# Side-chain chemistry of a minibinder against a Colletotrichum effector

A binder at this site must cover a sheet on which hydrophobic and polar side chains lie side by side, while also accommodating a neighbouring loop rich in charged residues. The target is an avirulence effector AvrLm4-7 domain-containing protein from Colletotrichum, and the binder is a 70-residue minibinder that presents two helices to it. All structures and binding outcomes described here are computed rather than measured.

Target sequence: MKFPLTALLVVAVSVLTSAKPHKAPLLGPAGPPISSTARCSLERWPGAGPVTVTNSYIVTAVVDETVSRICSRLWHNLSRFSSCGAITKPWCDDHSRDDRVKILNWGFTLTALCDEGAVSSAWYEATRNRYGKIKC

Starting binder: MTLLQRLLDYHKDLFQDVKEKGSKKDKIFFKNLGEIIVDNYEDMKKNGEVTEEDEKKYQEMLGKIKEMEQ

Each mutant is made from, and compared with, the template, meaning the best design so far. Edits always refer to binder residues.

## 1. N32→E + D39→E

With N32→E + D39→E in place, the target is predicted to be engaged less well than by the template. On helix 2, N32 hydrogen-bonds to target S41, T60 and the backbone of I58, whereas the longer, charged E32 only grazes T60. Binder E39 keeps the salt bridge to target R39, so the lost hydrogen bonds are the likelier cause.

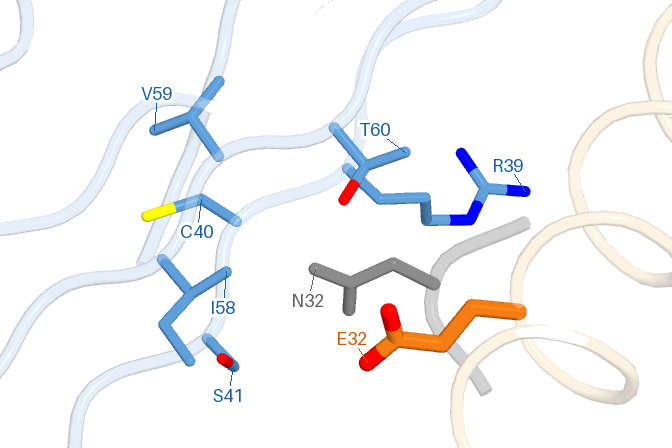
N32→E beside target S41, I58 and T60, with the old side chain in gray, the new one in orange and target residues in blue. Dashes in these pictures mark polar contacts in a single prediction; the text follows the consensus of the predictions, so the two can differ.

## 2. K24→D + F29→H

The K24→D + F29→H mutant is predicted to bind about as tightly as the template, which is retained. D24 gives up the lysine's salt bridge to target E43. F29 lies against target T60, H95, I103 and N105, while H29 hydrogen-bonds to T60 and N105. These new bonds on helix 2 may offset the lost contacts.

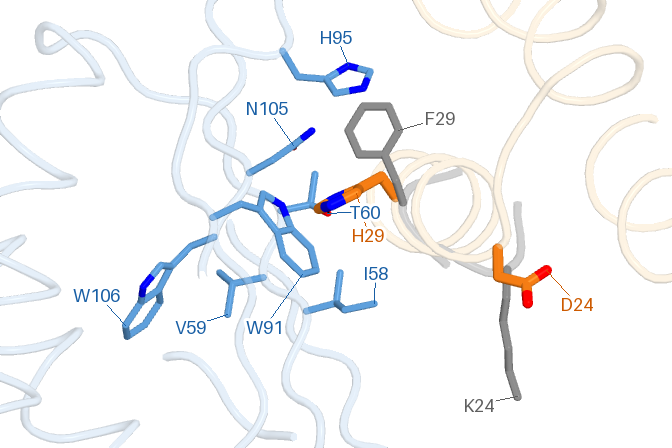
F29→H and K24→D, with target I58, T60, H95 and N105.

## 3. R6→F + F29→Y

Given R6→F + F29→Y, predicted binding drops sharply. Y29 keeps the phenylalanine's partners, but its hydroxyl gains no hydrogen bond to the target. On helix 1, F6 touches target D98 and V101 but loses the arginine's bond to the R100 backbone, and binder Y10 releases target R97. Either an unsatisfied hydroxyl or a loosened loop could be responsible.

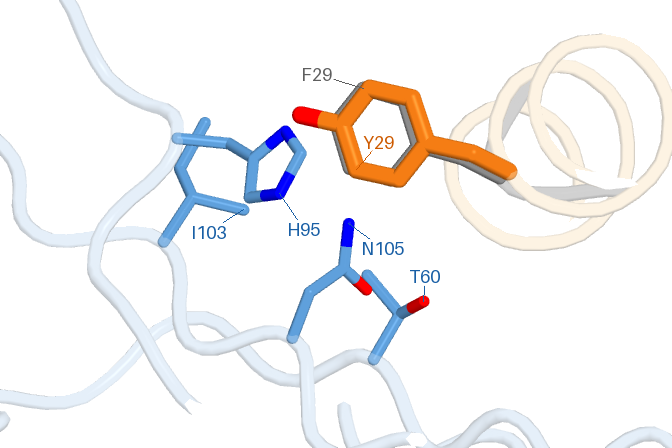
F29→Y among target T60, H95, I103 and N105.

## 4. F29→S + N32→V

Under F29→S + N32→V, computed affinity goes down steeply. Serine is too small to cover the ring's patch and scarcely reaches target N105. V32 still meets target R39 and T60, but its side chain cannot form hydrogen bonds. The middle of helix 2 thus loses both packing and polar attachment.

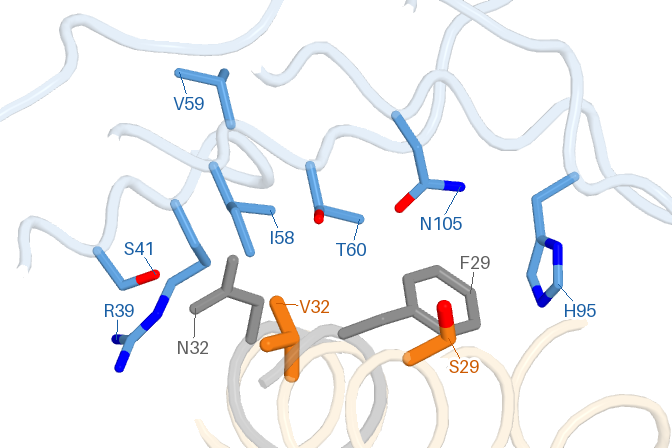
N32→V and F29→S, with target R39, S41, T60 and N105.

## 5. D17→E + I36→L

Introduced into the template, D17→E + I36→L produces a predicted loss in binding. E17 preserves the salt bridge to target R97, and L36 adds target T37, A38 and A61 to the isoleucine's contacts with R39 and T60. Neither change obviously explains the loss, although binder Y10 and L14 each give up an interaction with target R97.

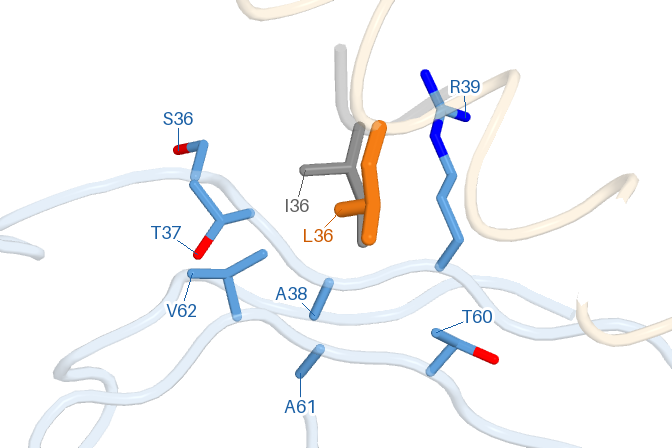
I36→L near target T37, A38, R39, T60 and A61.

## 6. L7→A + L14→N

With L7→A + L14→N in place, modelled engagement of the target is far poorer than the template's. L7 spans target V62 and V101, but alanine reaches only V62, and N14 loses the leucine's contact with target R97. New contacts near the binder's N-terminus apparently cannot replace this hydrophobic bulk on helix 1.

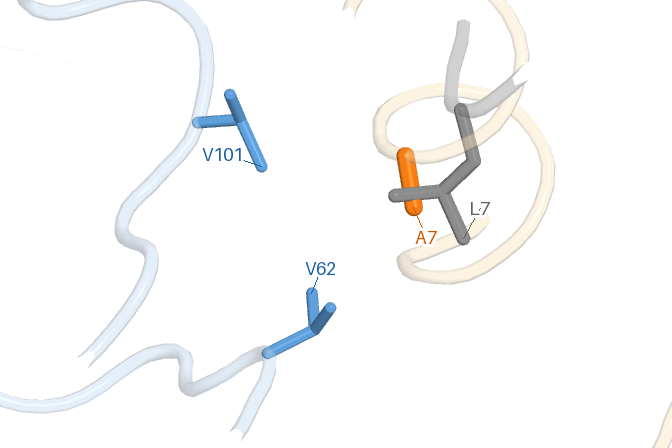
L7→A facing target V62 and V101.

## 7. D17→F + K25→Q

The D17→F + K25→Q mutant is expected to bind much more weakly than the template. F17 forfeits the salt bridge to target R97 and finds no lasting partner, while Q25 keeps target I58 and adds W91. Binder R6 and Y10 also lose backbone hydrogen bonds to target R100 and R97, respectively, suggesting a weakened hold on the loop.

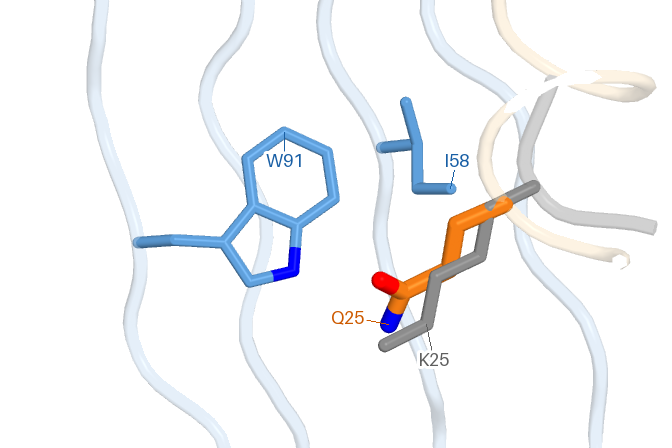
K25→Q beside target I58 and W91.

## 8. I36→V + D39→T

Given I36→V + D39→T, computed binding falls markedly. The shorter V36 touches target T37, A38 and R39 but no longer reaches T60. Binder T39 offers target R39 a hydrogen bond in place of a salt bridge. Both changes may loosen this end of helix 2, and their effects cannot be separated.

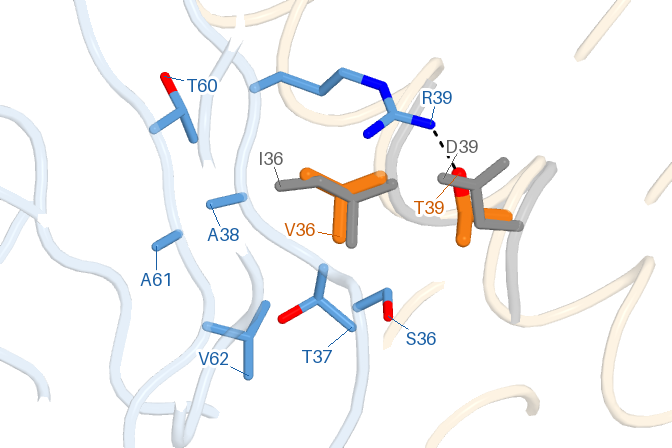
I36→V and D39→T, with target S36, T37, R39 and T60.

## 9. D13→G + K24→R

Under D13→G + K24→R, predicted affinity goes up, and this mutant becomes the template. R24 keeps the salt bridge to target E43 and also rests against that residue, as a broad guanidinium group can. G13 removes an acid that only brushes target R100. Elsewhere, binder K25 gains a salt bridge to target D93, while R6 and Y10 each lose a hydrogen bond to the target loop. Better charge pairing may underlie the gain, but neither edit is tested alone.

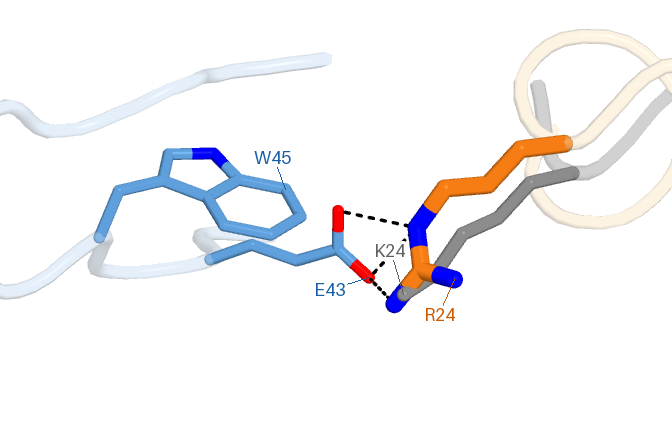
K24→R beside target E43 and W45.

## 10. R6→Y + D39→E

Introduced into the new template, R6→Y + D39→E produces a predicted gain in binding, and both edits are carried forward. R6 touches target R100 and V101, whereas Y6 also covers R97 and D98 and hydrogen-bonds to D98. Tyrosine plausibly suits this arginine-rich loop by supplying a ring and a hydroxyl without positive charge. Binder E39 retains the bridge to target R39 and adds S36. The same edit appears in the poorer mutant 1, so it does not ensure a gain.

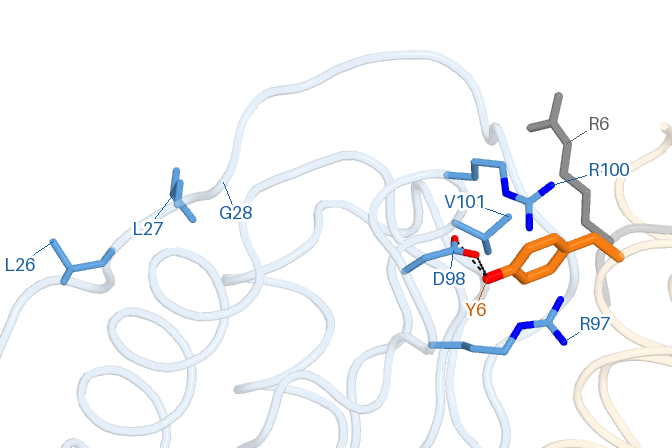
R6→Y with target R97, D98, R100 and V101.

## 11. D9→A + N40→H

With D9→A + N40→H in place, the target is predicted to be engaged about as well as by the template, which stands. In the template, D9 forms a salt bridge with target R97. Alanine removes it, while H40 reaches target I34 from a previously unengaged position. The binder also shifts, so a simple exchange of contacts is only one possible reading.

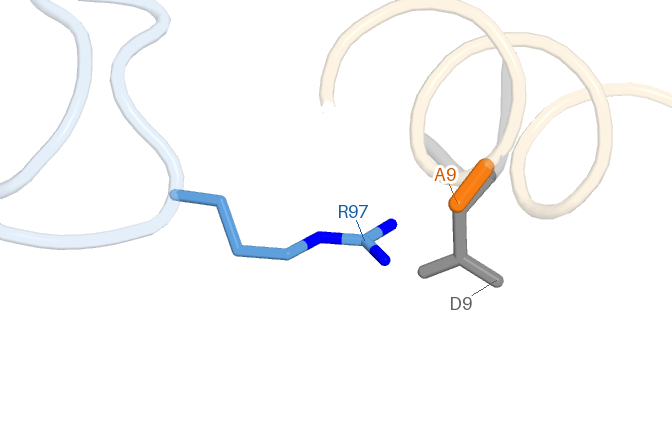
D9→A beside target R97.

## 12. Y6→Q + Y10→D

The Y6→Q + Y10→D mutant is modelled as binding more weakly than the template. Q6 loses the bond to target D98 and only skims R100 and V101. D10 bonds to the backbone of target R97 instead of H95 and no longer contacts I103. Smaller polar groups seem unable to replace the two rings along the loop.

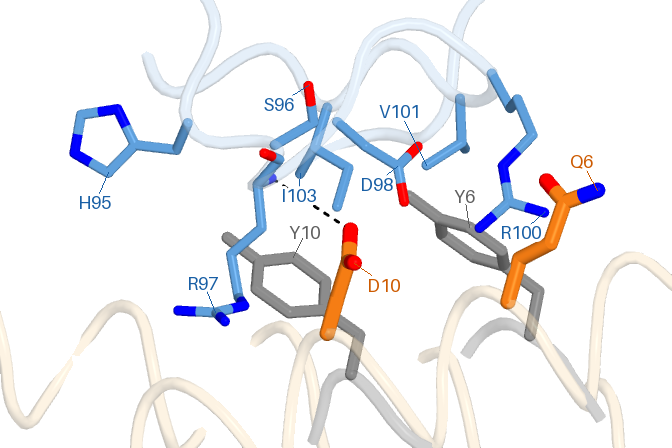
Y10→D and Y6→Q, with target H95, R97, D98 and I103.

## 13. Y10→H + K25→M

Given Y10→H + K25→M, predicted binding drops. H10 preserves the hydrogen bond to the target H95 backbone but loses I103, while M25 adds target S56 and I58 to the lysine's contact with W91. The tyrosine's reach may therefore matter beyond its hydrogen bond, though a cost from methionine is not excluded.

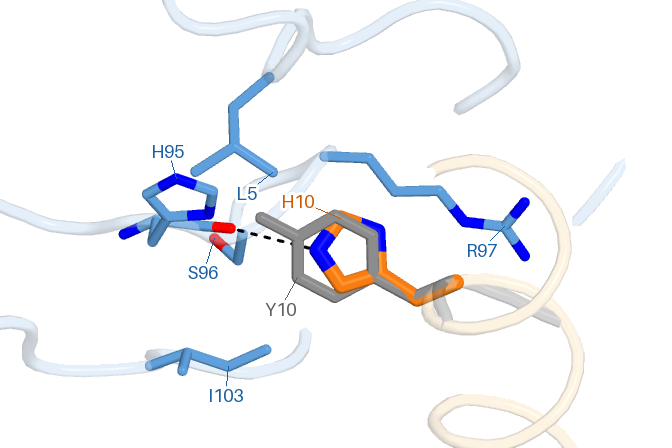
Y10→H near target H95, S96, R97 and I103, with the old binder laid onto the new pose.

## 14. K25→M + I36→W

Under K25→M + I36→W, modelled affinity goes far down. M25 behaves as in the previous mutant. W36 extends beyond the isoleucine's partners to target T37, A61 and V62, but the binder moves, its N-terminus meeting target A30 and its Y6 leaving target R97. The indole is probably too large for the original seating.

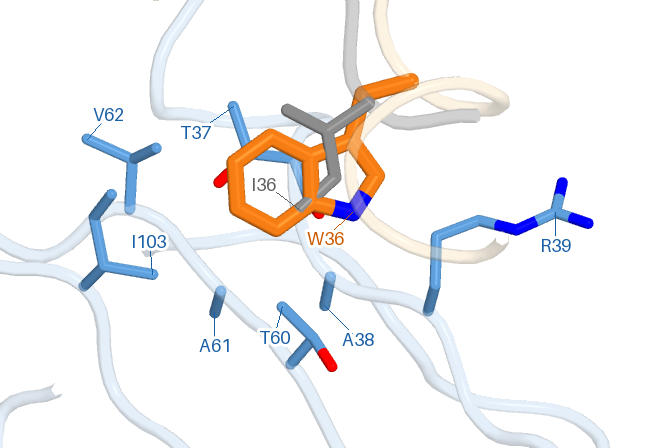
I36→W among target T37, R39, T60, A61 and V62.

## 15. L7→W + K25→L

Introduced into the template, L7→W + K25→L produces a large predicted loss in binding. In the template, L7 rests on target V62 and K25 on target W91. The mutant cannot be placed reliably, so its contacts offer no explanation, and crowding by tryptophan remains a conjecture.

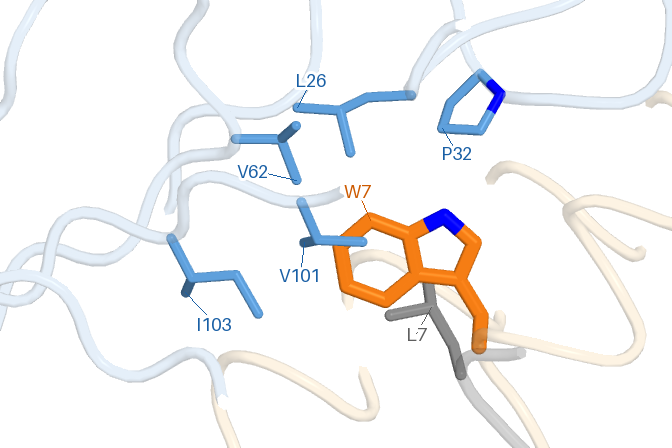
L7→W with target V62, V101 and I103.

## 16. K25→I + E39→W

With K25→I + E39→W in place, predicted engagement roughly matches the template's, and neither edit is kept. I25 contacts target I58 as well as W91. Binder W39 loses the salt bridge to target R39 and lies against S36 and T37. That bridge appears dispensable here, perhaps because added packing compensates.

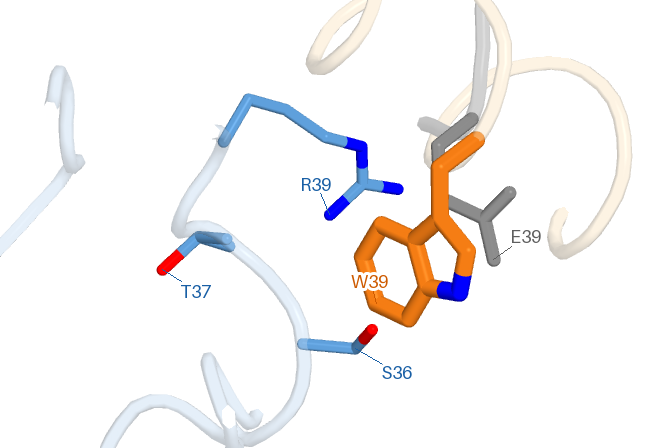
E39→W beside target S36, T37 and R39.

## 17. Y10→Q + E35→R

The Y10→Q + E35→R mutant is predicted to bind less tightly than the template. Like histidine, Q10 keeps the backbone bond to target H95 but misses I103. On helix 2, R35 replaces a salt bridge to target R39 with a nearby positive charge. A new bond to the target C40 backbone apparently does not make up for these changes.

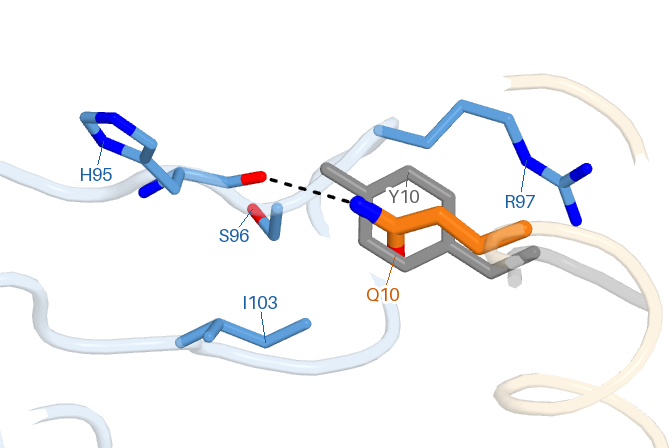
Y10→Q near target H95, S96, R97 and I103.

## 18. M1→I + N32→D

Given M1→I + N32→D, computed binding drops greatly, and no dependable bound arrangement emerges. M1 has only marginal contact with target R100, so suspicion falls on position 32. Aspartate matches asparagine in size but lacks its amide donor, which the bonding to target S41, T60 and I58 may require.

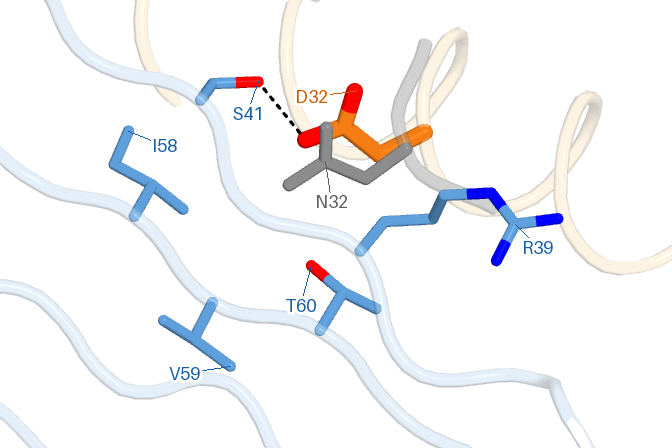
N32→D with target R39, S41, I58 and T60.

## The resulting design and the preferences of the site

The best design is mutant 10, which carries R6→Y + D13→G + K24→R + D39→E. It is predicted to bind far better than the starting binder, and its interface is modelled with confidence.

Final binder: MTLLQYLLDYHKGLFQDVKEKGSRKDKIFFKNLGEIIVENYEDMKKNGEVTEEDEKKYQEMLGKIKEMEQ

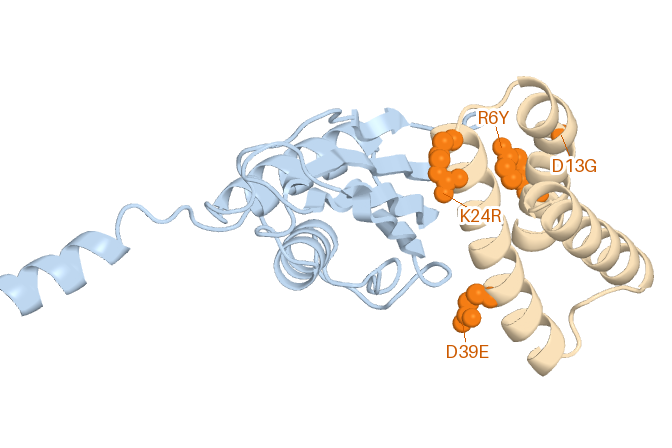
The final complex, with the target in pale blue, the binder in pale orange and side chains that differ from the start as orange spheres.

Because every mutant pairs two edits, the preferences of single positions are inferences. Across the target's sheet, the predictions favor asparagine at binder position 32, bonded to target S41, T60 and I58. Mutants carrying glutamate, valine or aspartate there all fare worse. On either side they favor isoleucine at 36 and phenylalanine at 29, with histidine a possible alternative at 29.

Along the target's loop, the predictions favor tyrosines at binder positions 6 and 10, which combine hydrogen bonding with broad contact, and leucine at 7 against target V62. Around this core they favor complementary charge: binder R24 opposite target E43, binder E35 opposite target R39, and an acid on helix 1 within reach of target R97. Binder positions 25 and 39 appear more tolerant.

The changes to avoid, on these predictions, are removing the amide at 32, stripping the rings from 6, 10 or 29, placing a positive charge beside target R39, and altering the size or shape of the side chains at 7 and 36, even when a replacement touches more of the target.